# Tuning a minibinder against oxidized purine nucleoside triphosphate hydrolase

The target is a bacterial oxidized purine nucleoside triphosphate hydrolase.

Target sequence: MKIDWERWVPKDRAVLTFIRCAGRLLLIVKKRGLGQGKVNAPGGRIEASETPEQAAVRETREEVGLTPAGLRAAGCLDFAFADGYSLSCRVFTADGFSGVLTETDEAAPFWCAETDIPYDRMWADDRLWIPLMLDGKGFEGRFIFDGDRMLWHRLTITRQ

Starting minibinder sequence: MSELDRDFSGMSPEELEAEFDRVDGELFRRYGGSDNPKAFWEYVRFNNALSRLVEEALRAKRR

Modelled complex:
């Protein structure tokens, strides 16, 4: 499988939002959709009328009941799947939040120690870029997947 | 888990954070590292419930 990344256009655009508080990340177990059963962060597709930041706030509220504060863009991840699906994801961190943490039909949330991230329950790429995110670095990643198996990747530090 | 029945009202904010870390660390060691999917779900839900009890205790101190 070869991708012309210069001309690549994703089928979907999405966001992920990592709220950081007291040495912990807010993570979820996904109940539905792509990656059902995996650990991830709150996130989802960007709607046509939204900025990525607006989608990050909306999806976090919808999935876990929290409104993130102090959003900062951390990186961008491009995924091509062997079945022809594709997704470009904008990654945010947040240093605060408001609201009451709630399990929803979409997600079961939990506060995960940054030192004990359960990478074996996550997509295979997460262990490559989450450490960069936690270290405050900017990044761009490109990944090719066949189901859950990462076939190829390229990861570039874009800041610091 | 008997940790969810505890009264946190006498703890300072610093004590609440430390107690959350202690209890969560024990729960993660017992359930969170298991290959059993059911045990991991129990950890996730206990973590959420514990964090809400701690949050409620923190809010009560602002009154």
């Amino acid at each position: 499988m070869k991708i012309d990344w210069e001309r690549w256009v994703p089928k979907d655009r999405a966001v992920l939002t990592f709220i950081r508080c007291a040495g912990r990340l807010l993570l979820i177990v996904k109940k539905r959709g792509l990656g059902q059963g995996k650990v991830n962060a709150p996130g989802g597709r960007i709607e046509a009328s939204e900025t990525p930041e607006q989608a990050a706030v909306r999806e976090t509220r919808e999935e876990v009941g929290l409104t993130p504060a102090g959003l900062r863009a951390a990186g961008c991840l491009d995924f091509a799947f062997a079945d022809g699906y594709s997704l470009s994801c904008r990654v945010f961190t947040a240093d605060g939040f408001s609201g009451v943490l709630t399990e929803t039909d979409e997600a079961a949330p939990f506060w995960c120690a940054e030192t004990d991230i359960p990478y074996d329950r996550m997509w295979a790429d997460d262990r490559l870029w989450i450490p960069l995110m936690l270290d405050g670095k900017g990044f761009e990643g490109r990944f090719i997947f066949d189901g859950d198996r990462m076939l190829w990747h390229r990861l570039t530090i874009t800041r610091q | 888990m008997s940790e969810l029945d505890r009264d946190f009202s006498g703890m300072s904010p610093e004590e609440l954070e430390a107690e959350f870390d202690r209890v969560d660390g024990e729960l993660f060691r017992r359930y969170g590292g298991s290959d059993n999917p059911k045990a991991f779900w129990e950890y996730v839900r206990f973590n959420n419930a514990l964090s809400r009890l701690v949050e409620e205790a923190l809010r009560a101190k602002r009154r």

All structures and changes in binding described here were predicted by a computer model, and none was measured.

## Trial 1: D24->E and Y43->M

Substituting D24->E and Y43->M in the starting binder made the modelled interaction much weaker. D24, in the first helix, had lain against the target's R24 in a salt bridge, while Y43, in the second helix, had rested on the target's F110. The variant could not be placed reliably on the target.

Glutamate keeps the negative charge but holds it farther out, and methionine replaces a flat ring with a flexible chain. Either could have spoiled the fit, and both were discarded.

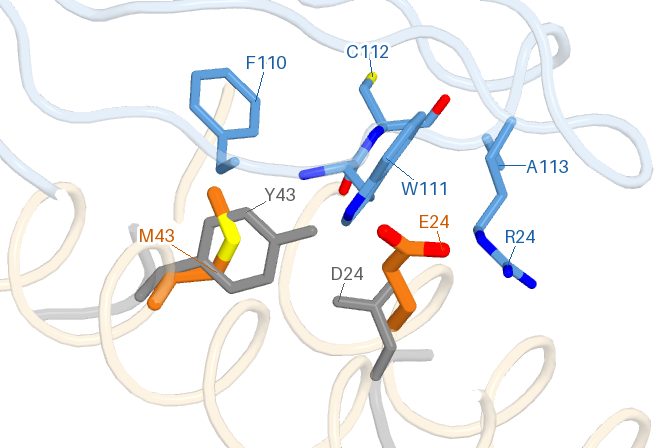
D24->E and Y43->M near the target's R24, F110 and W111, with old side chains in gray, new ones in orange and target residues in blue. Here and below, any dashes link polar atoms that lie close in one sampled model; a bond that most other predictions lack is treated as absent in the text.

## Trial 2: N47->T

With N47->T, the binder underperformed the starting design by a wide margin in silico. N47, in the second helix, had sat against the target's F110 and W111 and hydrogen bonded to the backbone of W111. No dependable binding mode emerged with threonine.

Although also polar, threonine is shorter and lacks an amide, so it probably could not reproduce that bond to the target strand. Asparagine stayed.

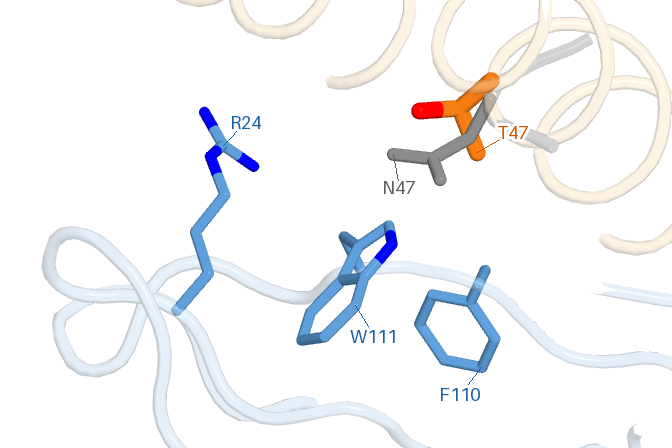
N47->T, laid onto the earlier design's pose, beside the target's R24, F110 and W111.

## Trial 3: F28->M

F28->M left the modelled interaction essentially unchanged. The phenylalanine, in the binder's first helix, had leaned on D116 in a target loop, and methionine did the same. This contact apparently needed no aromatic ring, but the substitution offered no advantage and was not kept.

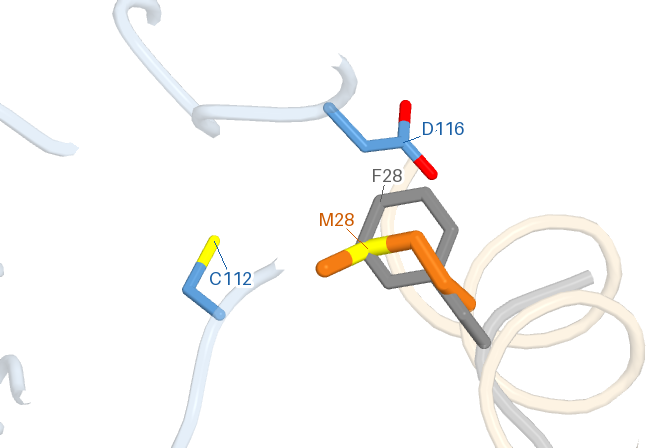
F28->M beside the target's C112 and D116.

## Trial 4: S34->P and R45->I

The pair S34->P and R45->I underperformed badly in silico. S34, in the loop between the binder's helices, had made a backbone hydrogen bond to the target's R121. R45, in the second helix, had formed a salt bridge with the target's E103, though it also lay near the like charge of the target's K31.

The variant's position on the target was uncertain. Proline constrains the backbone and may have reshaped the loop, while isoleucine cannot form a salt bridge. Their effects could not be separated, and the starting design remained the best design so far.

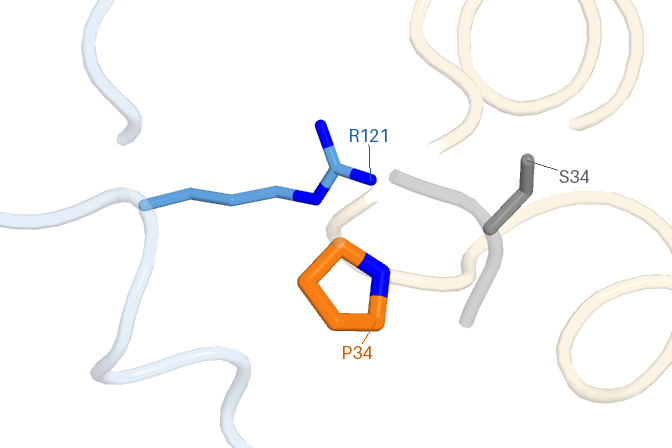
S34->P, laid onto the earlier design's pose, near the target's R121.

## Trial 5: N48->D

The modelled interaction became far weaker with N48->D. N48, in the binder's second helix, had hydrogen bonded to the backbone of the target's P109, and the aspartate variant found no convincing placement.

A backbone proline offers only its carbonyl oxygen for such a bond. Asparagine can donate a hydrogen to it, whereas charged aspartate cannot. Placing a negative charge by that oxygen, with the target's E103 also in the vicinity, was probably unfavorable. The substitution was dropped.

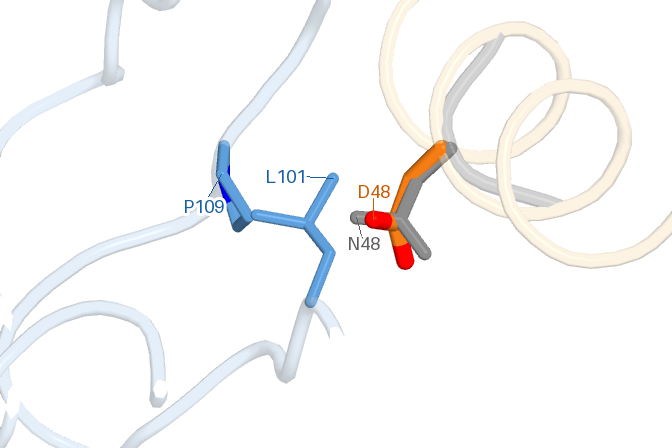
N48->D, laid onto the earlier design's pose, beside the target's L101 and P109.

## Trial 6: N48->Y

N48->Y outperformed the starting design by a wide margin in silico. The asparagine's hydrogen bond to the target's P109 gave way to a ring nestled against the target's L101, T102, E103 and P109, along with a hydrogen bond to the backbone of E103. Tyrosine probably suited this spot because it covers a broad surface while still carrying a hydrogen bond donor.

Contacts shifted elsewhere too. The binder's E17, F20 and F40 gained contact with the target's A22, W111 and P118, respectively, while the binder's F40, W41 and V44 lost contact with the target's V29, K31 and A108, respectively. This variant became the best design so far.

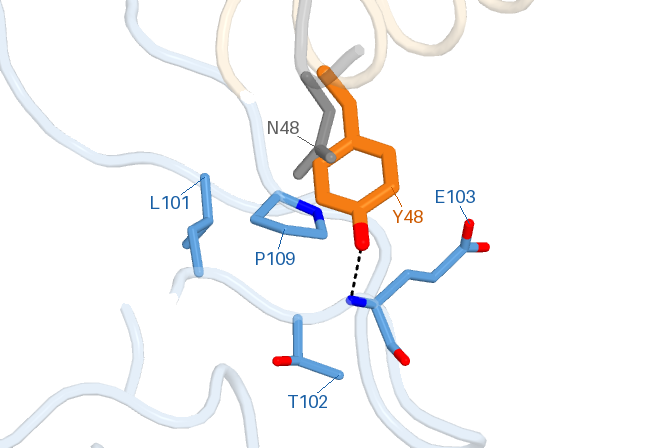
N48->Y among the target's L101, T102, E103 and P109.

## Trial 7: N47->L and S51->V

Adding N47->L and S51->V sharply weakened the modelled interaction relative to the Y48 design. The binder's N47 had still been bonded to the backbone of the target's W111, and S51, a helical turn away, had only grazed the target's L101 and W111. The model could not settle on a complex for the variant.

Leucine is close to asparagine in size, but its side chain cannot hydrogen bond, so the result fits the explanation offered for threonine. Branched valine might also have crowded position 51 or strained the helix. Neither could be blamed alone, and neither was retained.

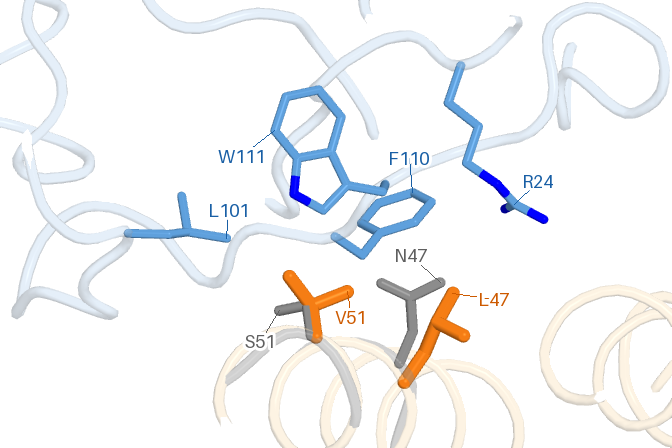
N47->L and S51->V, laid onto the earlier design's pose, near the target's R24, L101, F110 and W111.

## Trial 8: S51->A

On its own, S51->A strengthened the modelled interaction. Like the serine before it, alanine only brushed the target's L101 and W111, so the contacts did not explain the gain. Alanine favors helices, and a small nonpolar group may suit these hydrophobic neighbors better than a hydroxyl does. A51 joined Y48 in the best design so far.

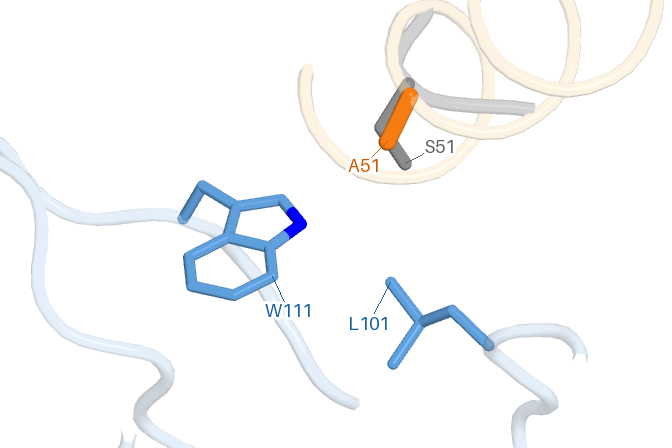
S51->A beside the target's L101 and W111.

## Trial 9: F28->W and G33->A

Together, F28->W and G33->A outperformed the best design so far in silico. Tryptophan lay against the target's D116 just as phenylalanine had. Position 33, at the end of the binder's first helix, had no lasting contact with the target as either glycine or alanine.

The larger ring may have covered more surface, or alanine may have steadied the helix end. The contacts did not reveal which mattered, and both substitutions were carried forward.

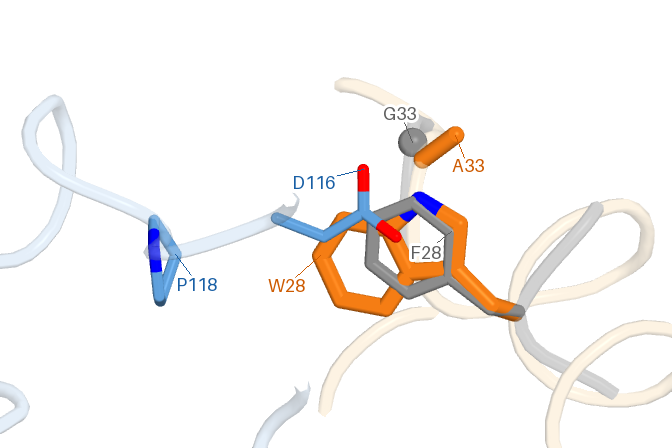
F28->W and G33->A, with the target's D116 and P118.

## Trial 10: S12->T and N36->S

S12->T and N36->S, both in binder loops, made no real difference in silico. Position 12 stayed clear of the target. N36 had only skimmed the target's R121, whereas S36 made a backbone hydrogen bond to it. An added bond evidently did not guarantee a predicted gain, and the pair was set aside.

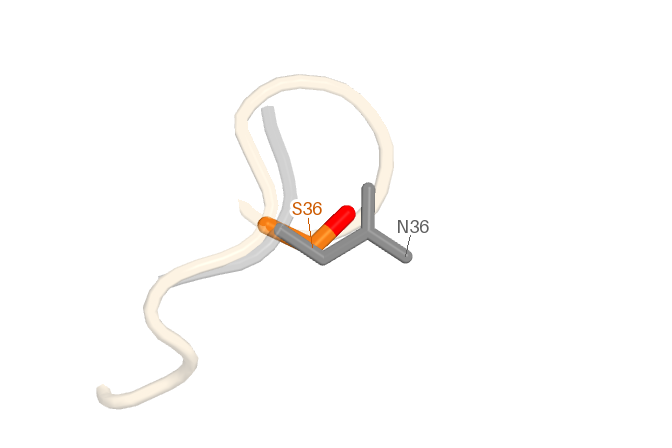
N36->S, with no target residue close enough to be drawn.

## Trial 11: Y43->A

Y43->A caused the modelled interaction to weaken greatly. The tyrosine had rested on the target's F110, and alanine made no sustained contact. The binder's F40 also lost F110, and its E17 lost the target's A22. The binder's W28 now touched F110, while its R45 came close to the like charge of the target's K31.

The ring at position 43 thus seemed both to cover F110 and to support the surrounding arrangement. That would also fit the result with methionine in trial 1, although D24 changed there as well. Tyrosine was retained.

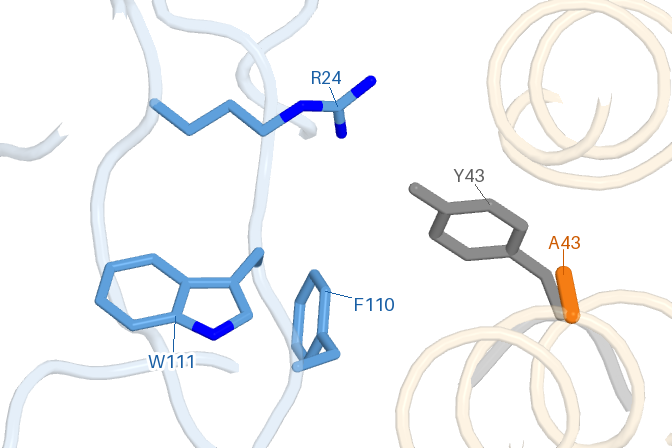
Y43->A near the target's R24, F110 and W111.

## Trial 12: R63->Q

With R63->Q, the design performed about as before in silico. Neither residue engaged the target from the binder's C-terminus, which probably explains why removing the charge mattered so little. The substitution was not adopted.

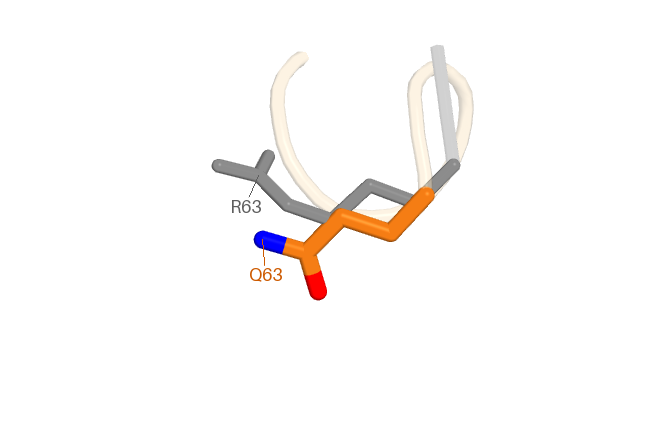
R63->Q, with no target residue near enough to be shown.

## Trial 13: W41->F and R52->V

The modelled interaction held level after W41->F and R52->V, both in the binder's second helix. W41 had lain against the target's V29 and A108, while the smaller phenylalanine just brushed V29. R52 had lightly touched the target's V100 and L101, and valine lost even that.

These contacts appeared dispensable, at least in this combination. The best design so far kept W41 and R52.

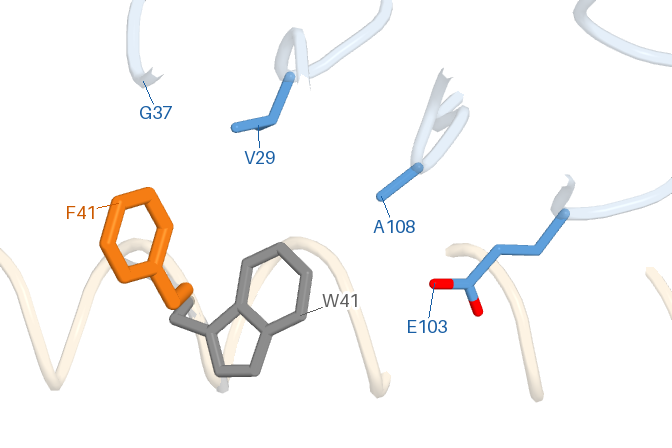
W41->F near the target's V29, G37, E103 and A108.

## Trial 14: L58->K

L58->K neither outperformed nor underperformed the best design so far in silico. This position, late in the binder's second helix, had no persistent target contact with either side chain, so the new charge presumably had little to act on. Leucine stayed.

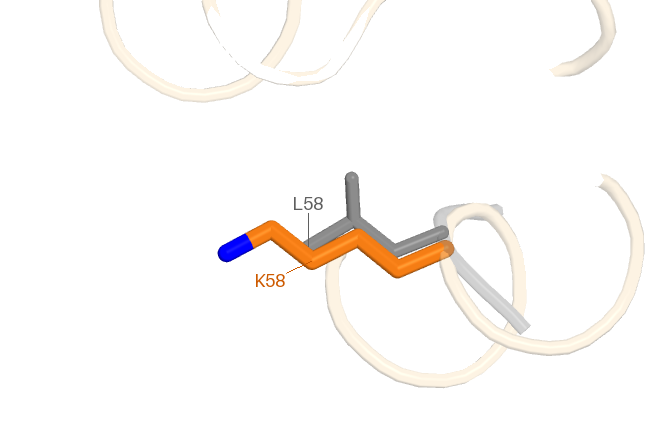
L58->K, with no target residue within drawing range.

## Trial 15: E17->I and E55->L

Combining E17->I and E55->L had little effect on the modelled interaction. In the binder's first helix, E17 had rested against the target's A22, which isoleucine only grazed. In the second, E55 had skimmed the target's V100, whereas leucine settled against the target's F97 and L101. The binder's R52 also gained a hydrogen bond to the backbone of L101.

Gains at one site may have offset a loss at the other, or all these contacts may have been minor. Neither substitution was carried forward.

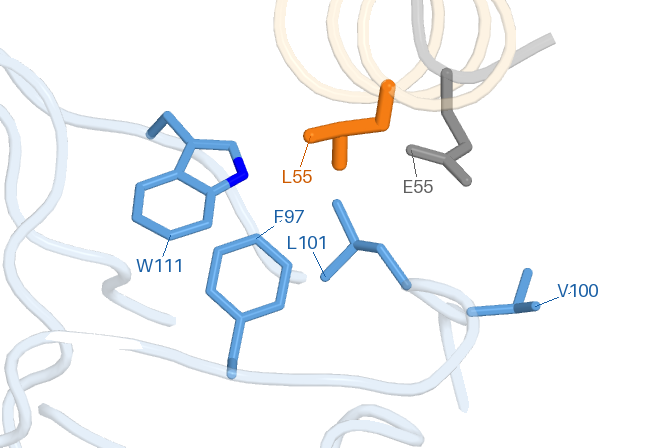
E55->L beside the target's F97, V100, L101 and W111.

## Trial 16: R45->K

After R45->K, the modelled interaction was about as strong as before. The binder's arginine had formed a salt bridge with the target's E103, but lysine held no stable contact. The binder's R52 meanwhile came to rest on the target's V100.

The salt bridge therefore seemed unnecessary in this design, at least with a positive charge preserved. That casts some suspicion on the proline in trial 4, though that variant had isoleucine here and lacked Y48. R45 was kept.

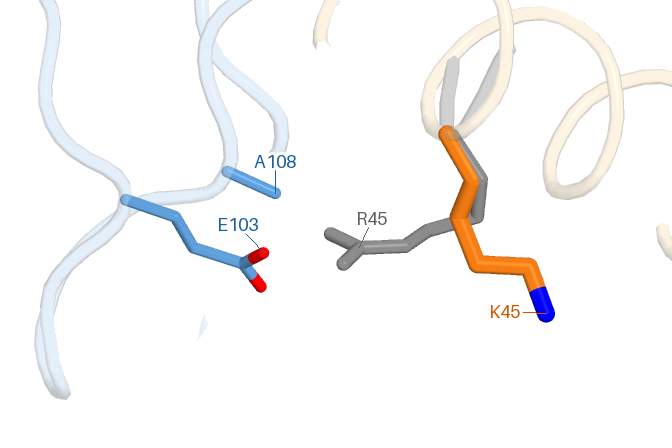
R45->K near the target's E103 and A108.

## The overall best design

The best design was the one from trial 9, carrying F28->W, G33->A, N48->Y and S51->A. It far outperformed the starting design in silico, and its interface was predicted with confidence.

Final sequence: MSELDRDFSGMSPEELEAEFDRVDGELWRRYGASDNPKAFWEYVRFNYALARLVEEALRAKRR

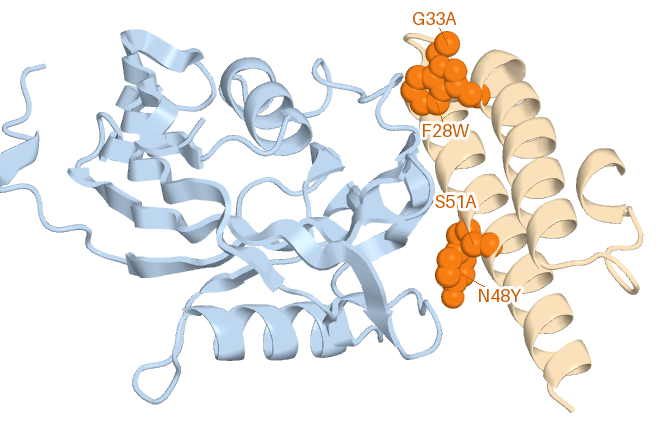
The whole final complex, with the target in pale blue, the binder in pale orange and the side chains that differ from the start as orange spheres.

## What this target wants from a binder

The predictions favor a helix laid along the target strand that carries P109, F110 and W111. Binder position 48 did best with tyrosine, which filled the space between P109 and the target's L101 to E103 loop and bonded to that loop's backbone. Position 47 favored asparagine, whose amide reached the W111 backbone, and position 43 favored tyrosine against F110. The binder's F20, F40 and V44 added hydrophobic cover nearby, although they were never varied.

Around this center, the predictions favor small, nonpolar alanine at binder position 51, and W28 and A33 as a pair. The favored design also kept D21 and D24 in salt bridges with the target's R24, and the backbone of S34 bonded to the target's R121, though none of these was tested alone.

The modelled results argue against aspartate at binder position 48, threonine at 47 and alanine at 43. They also argue against the pairs E24 with M43, P34 with I45, and L47 with V51. The substitutions tried away from the target or along the rim of the interface mostly changed little, even when they added contacts.